# Designing a nanobody against a DUF4440 protein

The target is a DUF4440 domain-containing protein from Aquimarina.

Target sequence: MNAVDTIKELDHNWVQNYFNTDQKAFASYLHDDFTYTSNDYVFQKKEYLKHVALGKISVSAFDEEDIEITDFGYTALCKARVKNNTSKSDSQHKEFTLVWHFSGDEWKAIALYDNE

Starting nanobody, numbered sequentially along the chain: EVQLQASGGGFVQPGGSLRLSCAASGATLDNYLMGWFRQAPGKEREFVSAIITVSEVSHYYADSVKGRFTISRDNSKNTVYLQMNSLRAEDTATYYCAWLNLNPGEPAELYWGQGTQVTVSS

Backbone model:
Amino acid sequence: MNAVDTIKELDHNWVQNYFNTDQKAFASYLHDDFTYTSNDYVFQKKEYLKHVALGKISVSAFDEEDIEITDFGYTALCKARVKNNTSKSDSQHKEFTLVWHFSGDEWKAIALYDNE
Amino acid sequence: EVQLQASGGGFVQPGGSLRLSCAASGATLDNYLMGWFRQAPGKEREFVSAIITVSEVSHYYADSVKGRFTISRDNSKNTVYLQMNSLRAEDTATYYCAWLNLNPGEPAELYWGQGTQVTVSS
Repeated sequence: MNAVDTIKELDHNWVQNYFNTDQKAFASYLHDDFTYTSNDYVFQKKEYLKHVALGKISVSAFDEEDIEITDFGYTALCKARVKNNTSKSDSQHKEFTLVWHFSGDEWKAIALYDNE
Repeated sequence: EVQLQASGGGFVQPGGSLRLSCAASGATLDNYLMGWFRQAPGKEREFVSAIITVSEVSHYYADSVKGRFTISRDNSKNTVYLQMNSLRAEDTATYYCAWLNLNPGEPAELYWGQGTQVTVSS
């Protein structure tokens, strides 16, 4: 399985764990040094997971056609654009960037940038 | 604005050595990925080696270069080096450096340098 297909599968499964409210499985995909960045927050892993569990941060599903993956060998940058459901005058897409890193014989997410 | 300047390419005979440098300006080197890729004529660009820093520094190599190439950095000069030893004809390519910002609170942006030519020939 090439890296692009592997990352798509990881991303899909990670999002499914969120929707299934399997917090332990969801957290297991995150590197110990994982960071979350948004317009409002910069969190380390523990605080991010707390906000997700409280429903203060949501995880969006996306179509594979809206994913751009850049493969750097042991690191992959997954950019996704998800249509914003709000009907603002300026059409806005939620854009997020998820960085996957391969270490210790497994892929873990090390950074999530939740822009816009 | 981040700019990457790659240098150190040249002509060398098989078995020889070269050292590539990639100097970054406008970049912070706290949390980042910085690496080397190469592209030979008629082939796709391929991964060679990278340093990634999140909390600890990790060094990665493509299988084809393990044991022959060493990636290193000089924090004081915002520079990453690729020491290439035991060069072979199949190492002939244009070598590109790349930098990805991984700092918390900053946008993840990928920058590419201009290539430097490495030619290994008798």

Every structure and binding effect we discuss is a computed prediction, not a measurement.

## CDR2 and binder position 107

We begin with S55P, in the binder's CDR2, where the serine rests against target D33 and hydrogen-bonds to it. The change is worth a look, because it is predicted to improve binding. Proline gives up D33 and settles against target H31, H101 and I110, suggesting that nonpolar packing is worth more here than the hydrogen bond. We keep it.

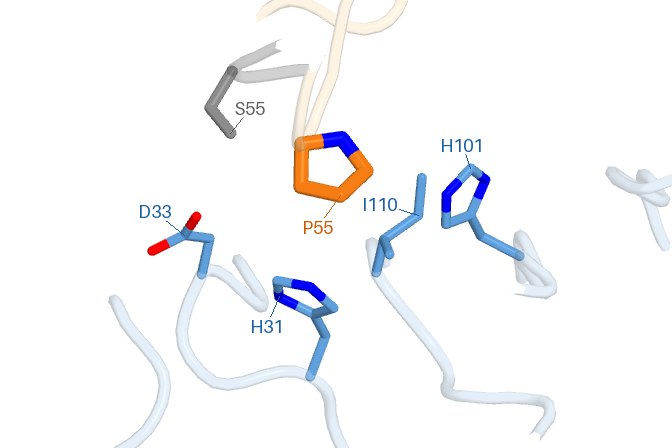
S55P beside target H31, D33, H101 and I110, with the old side chain gray, the new one orange and target residues blue. In every panel, a dashed line is a polar contact in that particular model; the description keeps to bonds found in a majority of the models.

Now P55M swaps that ring, which touches target H31, H101 and I110, for a flexible chain. If we made this change, predicted binding would probably be about the same. Methionine covers the same patch and reaches target D33 too, so the ring itself seems dispensable. Proline stays.

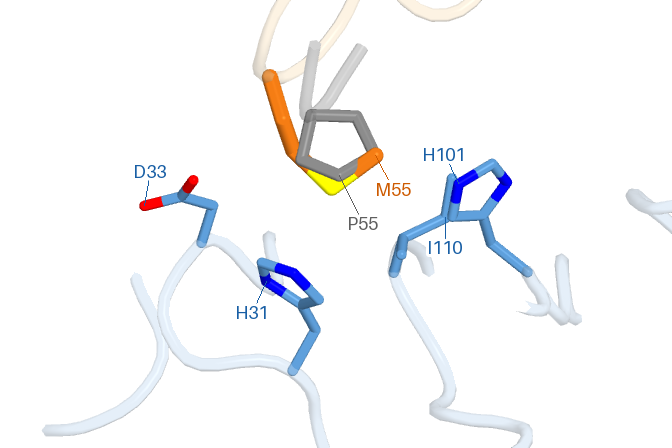
P55M with target H31, D33, H101 and I110.

P107K takes us to CDR3, to a proline with no steady target contact. It would seem that this leaves predicted affinity higher. Lysine finds no steady partner either, although binder A98 now meets target F72. The contacts explain little, and the positive charge may be acting at a distance. The best design so far becomes S55P+P107K.

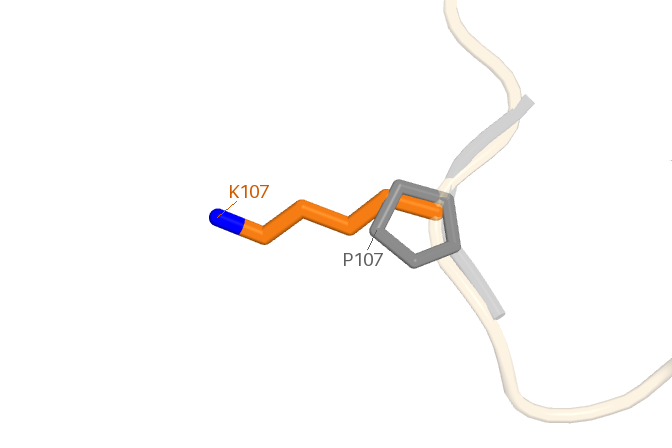
P107K, with no target residue close enough to draw.

I52F enlarges a CDR2 isoleucine that lies against target T75. Adding it should make binding weaker, according to the prediction. The ring keeps T75 and gains target F72, but binder A50 loses F72 and binder P55 loses target I110. Perhaps the extra bulk unsettles its neighbors. We keep isoleucine.

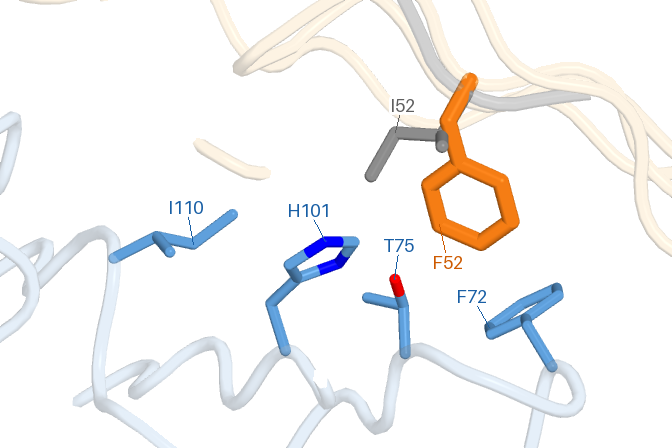
I52F among target F72, T75, H101 and I110.

## CDR3 along the target's strands

Next is L102S, at a binder leucine whose backbone hydrogen-bonds to target Y113. This variant is predicted to bind far more loosely than the best design so far. The backbone bond survives, so the side chain is the likely cause. Leucine lies on target V99 in the starting design, and a small polar serine probably cannot cover that hydrophobic surface. Leucine stays.

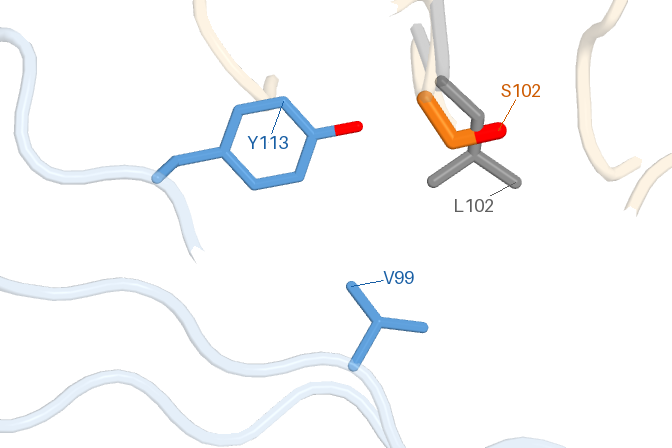
L102S near target V99 and Y113.

G105L puts a side chain on a binder glycine that makes a backbone hydrogen bond to target T37. It deserves a look because it is predicted to impair binding. Leucine only grazes target V42, and the bond to T37 passes to binder P104. The loop appears to shift to accommodate it, and we set the change aside.

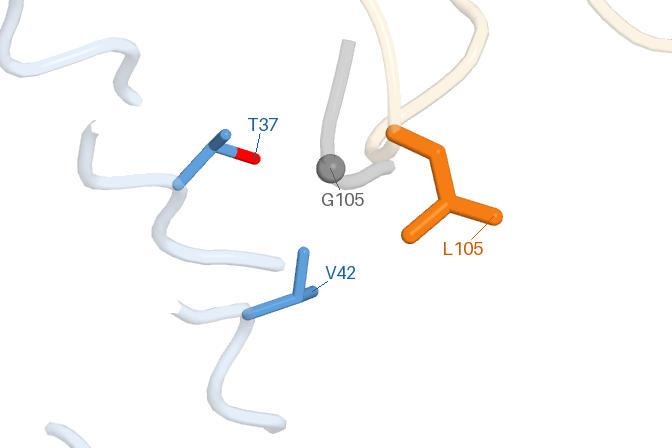
G105L with target T37 and V42.

What about G105S, a much smaller side chain on the same glycine bonded to target T37? If we made it, modelled binding would probably be compromised. Again the new residue just brushes target V42, and binder P104 takes over the bond. Two such different side chains behaving alike suggests that the loop needs glycine's compactness or backbone freedom, so glycine remains.

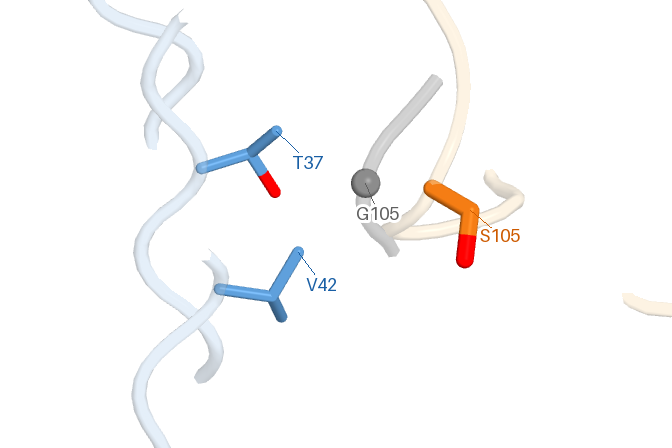
G105S with target T37 and V42.

## CDR1 and the CDR3 residues near target Y113

L33S shortens a CDR1 leucine that sits against target F72 and T75. It would seem to leave predicted affinity about where it was. Serine makes no steady contact, but binder I52 and L100 now reach F72, which may make up for the loss. We stay with leucine.

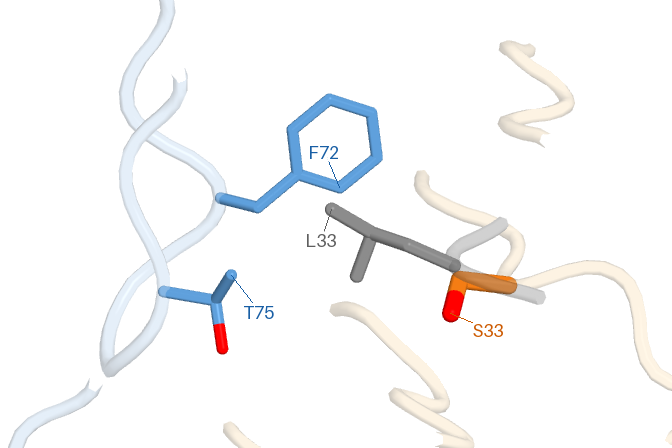
L33S beside target F72 and T75.

A108S adds a hydroxyl to a CDR3 alanine resting on target Y113. In the prediction, adding it should make binding little different. Serine still rests on Y113, so a small polar group appears to fit. With no gain, alanine stays.

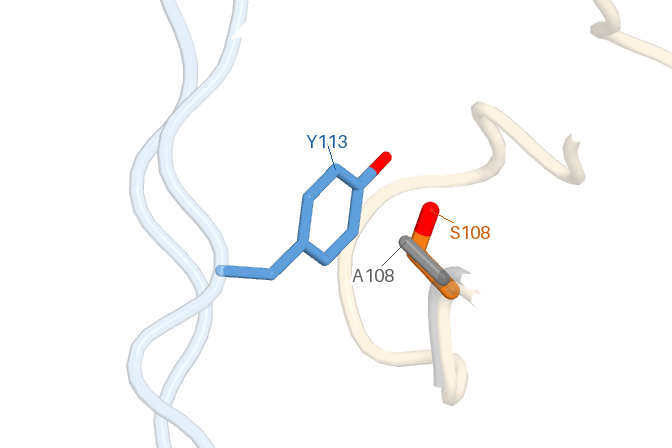
A108S against target Y113.

A108F replaces that same alanine on target Y113 with a large aromatic residue. The predicted result is looser binding than the best design so far. Phenylalanine touches target T97, A111, L112 and Y113, while binder A98 loses target F72. Notice that touching more need not help: the ring may crowd a space suited to a small residue. We leave it out.

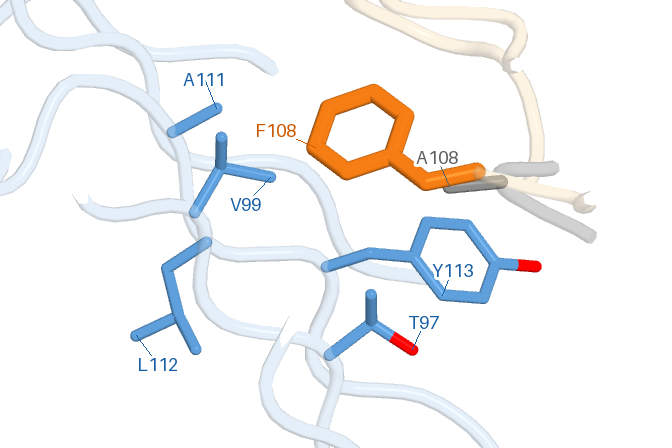
A108F among target T97, V99, A111, L112 and Y113.

E106Q neutralizes a CDR3 glutamate that only skims target T37 and Y113. This one is worth a look, because it is expected to improve binding. Glutamine makes a backbone hydrogen bond to target N115, though glutamate makes it too in some earlier variants. The likelier reason is the loss of negative charge, since target N115 lies between acidic D114 and E116. The best design so far is now S55P+P107K+E106Q.

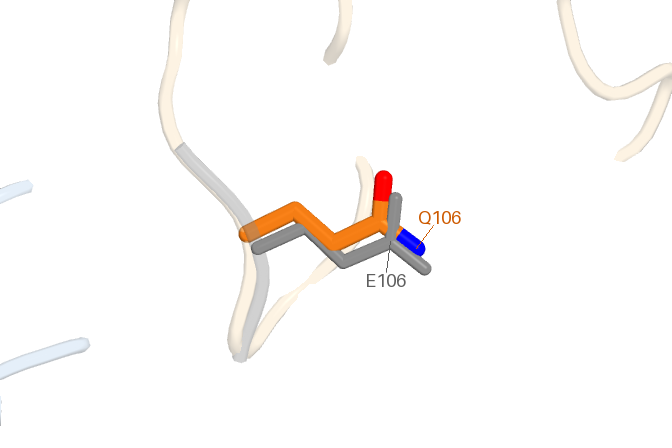
E106Q, with no target residue near enough to show.

## CDR2 and CDR1 around target T75 and H101

We try I52F on this updated binder, where the isoleucine touches target T75 and H101. If we made the change here, predicted binding would probably be badly compromised. Phenylalanine keeps both partners, so the contacts do not account for the drop. Taken with the earlier attempt, it suggests that a rigid ring fits this space poorly. Isoleucine stays.

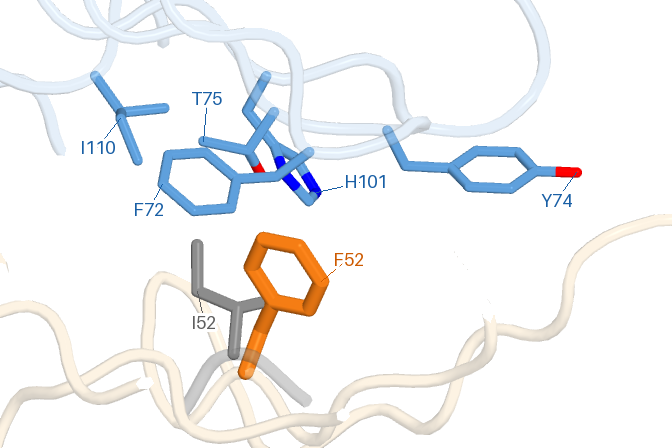
I52F with target F72, Y74, T75, H101 and I110.

P55F brings an aromatic ring to the binder proline on target H31, H101 and I110. It would seem that modelled affinity stays roughly where it was. Phenylalanine holds H31 and I110 and trades H101 for target D33. This site apparently accepts nonpolar residues of quite different shapes, and we keep proline.

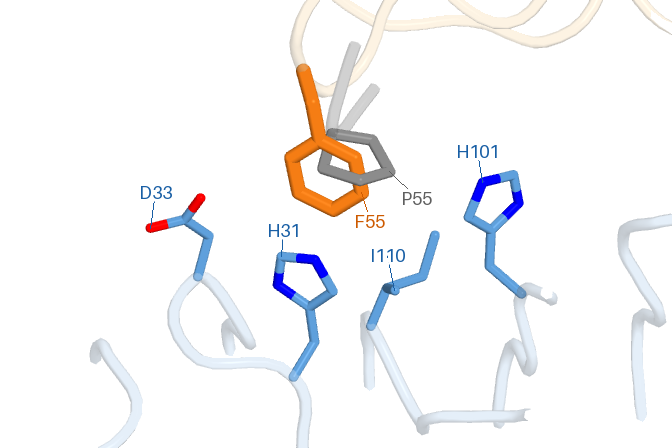
P55F beside target H31, D33, H101 and I110.

L33V trims the CDR1 leucine on target F72 and T75 by one carbon. Adding it should weaken predicted binding. Valine retains both partners, so the contacts offer no explanation. Nor is size alone convincing, since the smaller serine is tolerated in an earlier binder. Valine's branching next to the backbone may be awkward here. Leucine remains.

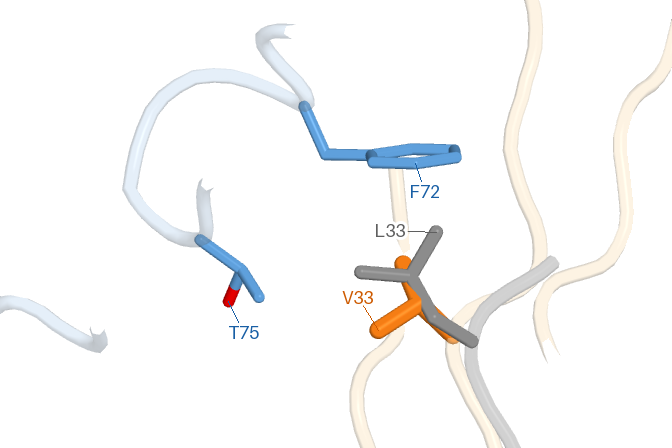
L33V against target F72 and T75.

## CDR3 and the target's C-terminal end

K107Y replaces the binder lysine, which by now lightly touches target N115. The variant is predicted to bind far more loosely than the best design so far. Tyrosine hydrogen-bonds to target N39 and leans on N115, but binder Q106 loses its bond to N115 and binder A108 loses target T97. The new contacts probably cannot repay the lost charge and the disturbed loop. We keep lysine.

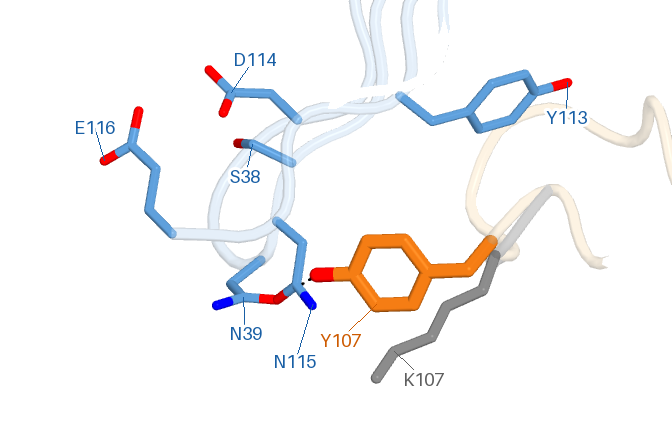
K107Y with target N39, Y113, D114, N115 and E116.

K107E reverses the charge of that lysine at the edge of target N115. It is worth a look, because it is predicted to impair binding severely. Glutamate only brushes target Y113 and N115, and binder Q106 again loses its bond. Lysine, which stays, outranks proline, tyrosine and glutamate here, suggesting that the target's acidic end favors a positive neighbor.

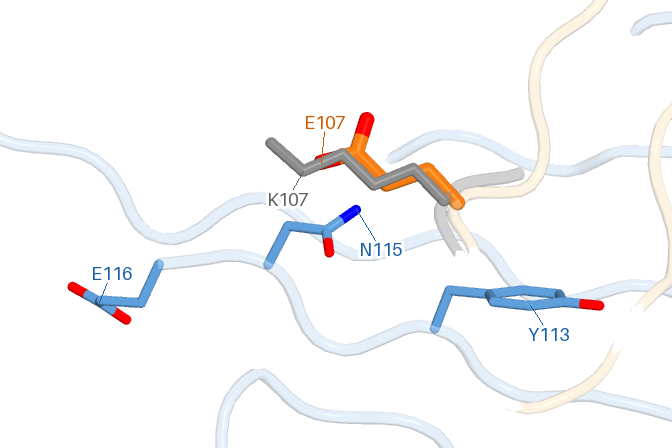
K107E near target Y113, N115 and E116.

N103S shortens a binder asparagine that has only a glancing contact with target Y113. If we made it, predicted binding would probably be much the same. Serine gains a backbone hydrogen bond to Y113, which may simply replace a bond to water. We keep asparagine.

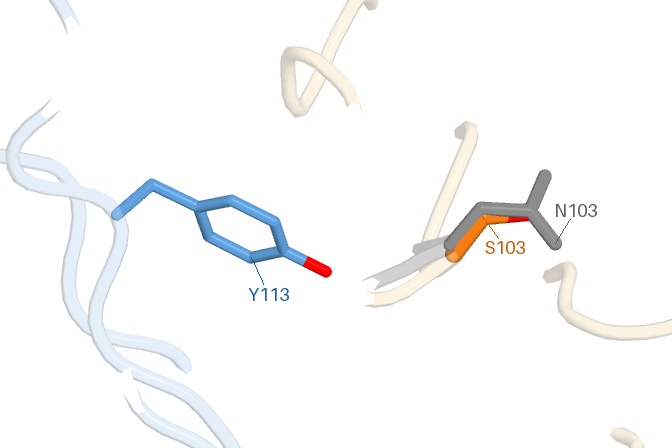
N103S beside target Y113.

Q106V puts a nonpolar residue in place of the binder glutamine whose backbone bonds to target N115. It would seem to leave computed affinity about level. Valine loses that bond and lies against target Y113 instead. That fits the idea that being uncharged matters more here than any particular contact. Glutamine stays.

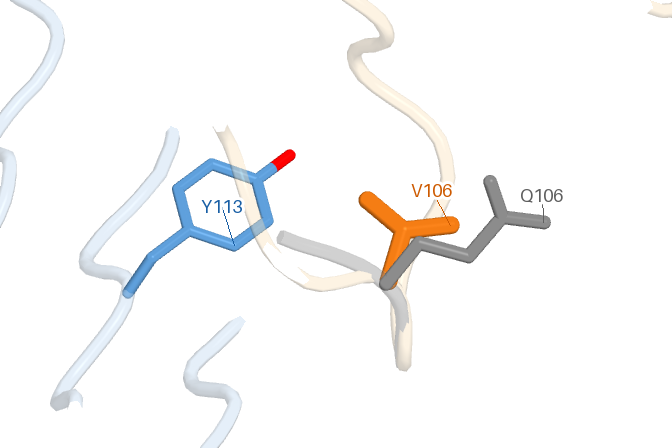
Q106V against target Y113.

L102F enlarges the binder leucine that rests on target V99 and bonds through its backbone to target Y113. Adding it should make predicted binding far weaker. The bond persists, but the ring leaves V99 for target I110 and Y113. Since serine also fares very poorly, this spot seems to need leucine's shape as well as its hydrophobicity, and we retain it.

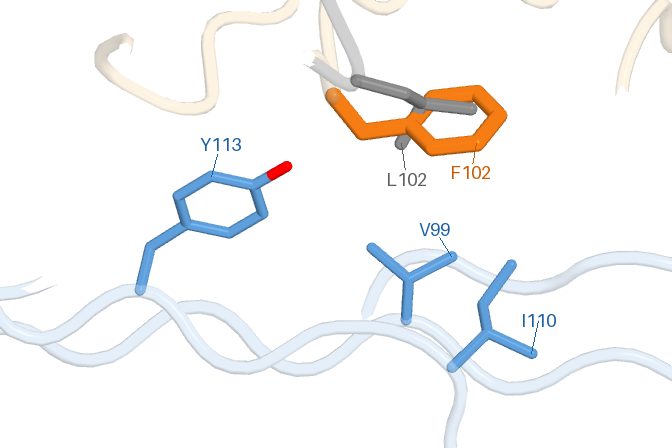
L102F among target V99, I110 and Y113.

## The whole interface

The best design overall is S55P+E106Q+P107K. It is predicted to bind far better than the starting nanobody, and its modelled interface is a confident one.

Its sequence: EVQLQASGGGFVQPGGSLRLSCAASGATLDNYLMGWFRQAPGKEREFVSAIITVPEVSHYYADSVKGRFTISRDNSKNTVYLQMNSLRAEDTATYYCAWLNLNPGQKAELYWGQGTQVTVSS

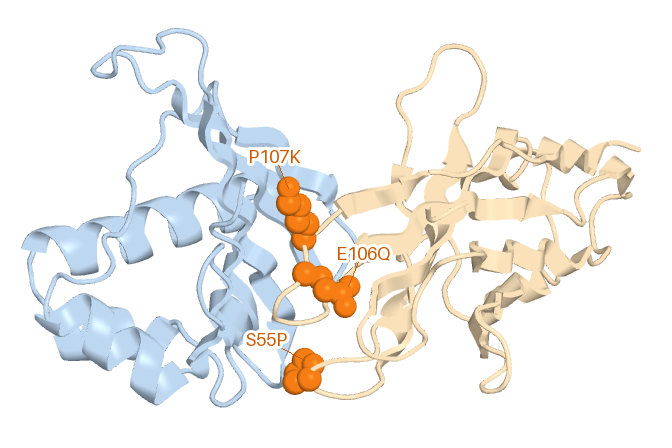
The final complex, with the target pale blue, the binder pale orange and the side chains that differ from the start as orange spheres.

So what does this target want? The predictions favor nonpolar cover around target F72, supplied by binder L33, F37, F47 and L110, with binder Y60 hydrogen-bonding to target H101. Of these, only position 33 is varied here, and it tolerates serine but loses ground with valine. In CDR2, they favor isoleucine at 52, against target T75 and H101, and a nonpolar residue at 55, against target H31 and I110. Proline, methionine and phenylalanine serve about equally at 55.

In CDR3, the predictions favor leucine at 102 on target V99, glycine at 105 bonded to target T37, and a small residue at 108 on target Y113. Toward the target's acidic end, they favor a neutral residue at binder 106 and lysine at 107. They argue against aromatic rings at binder 52, 102, 107 and 108, serine at 102, side chains at 105, and negative charge at 106 or 107.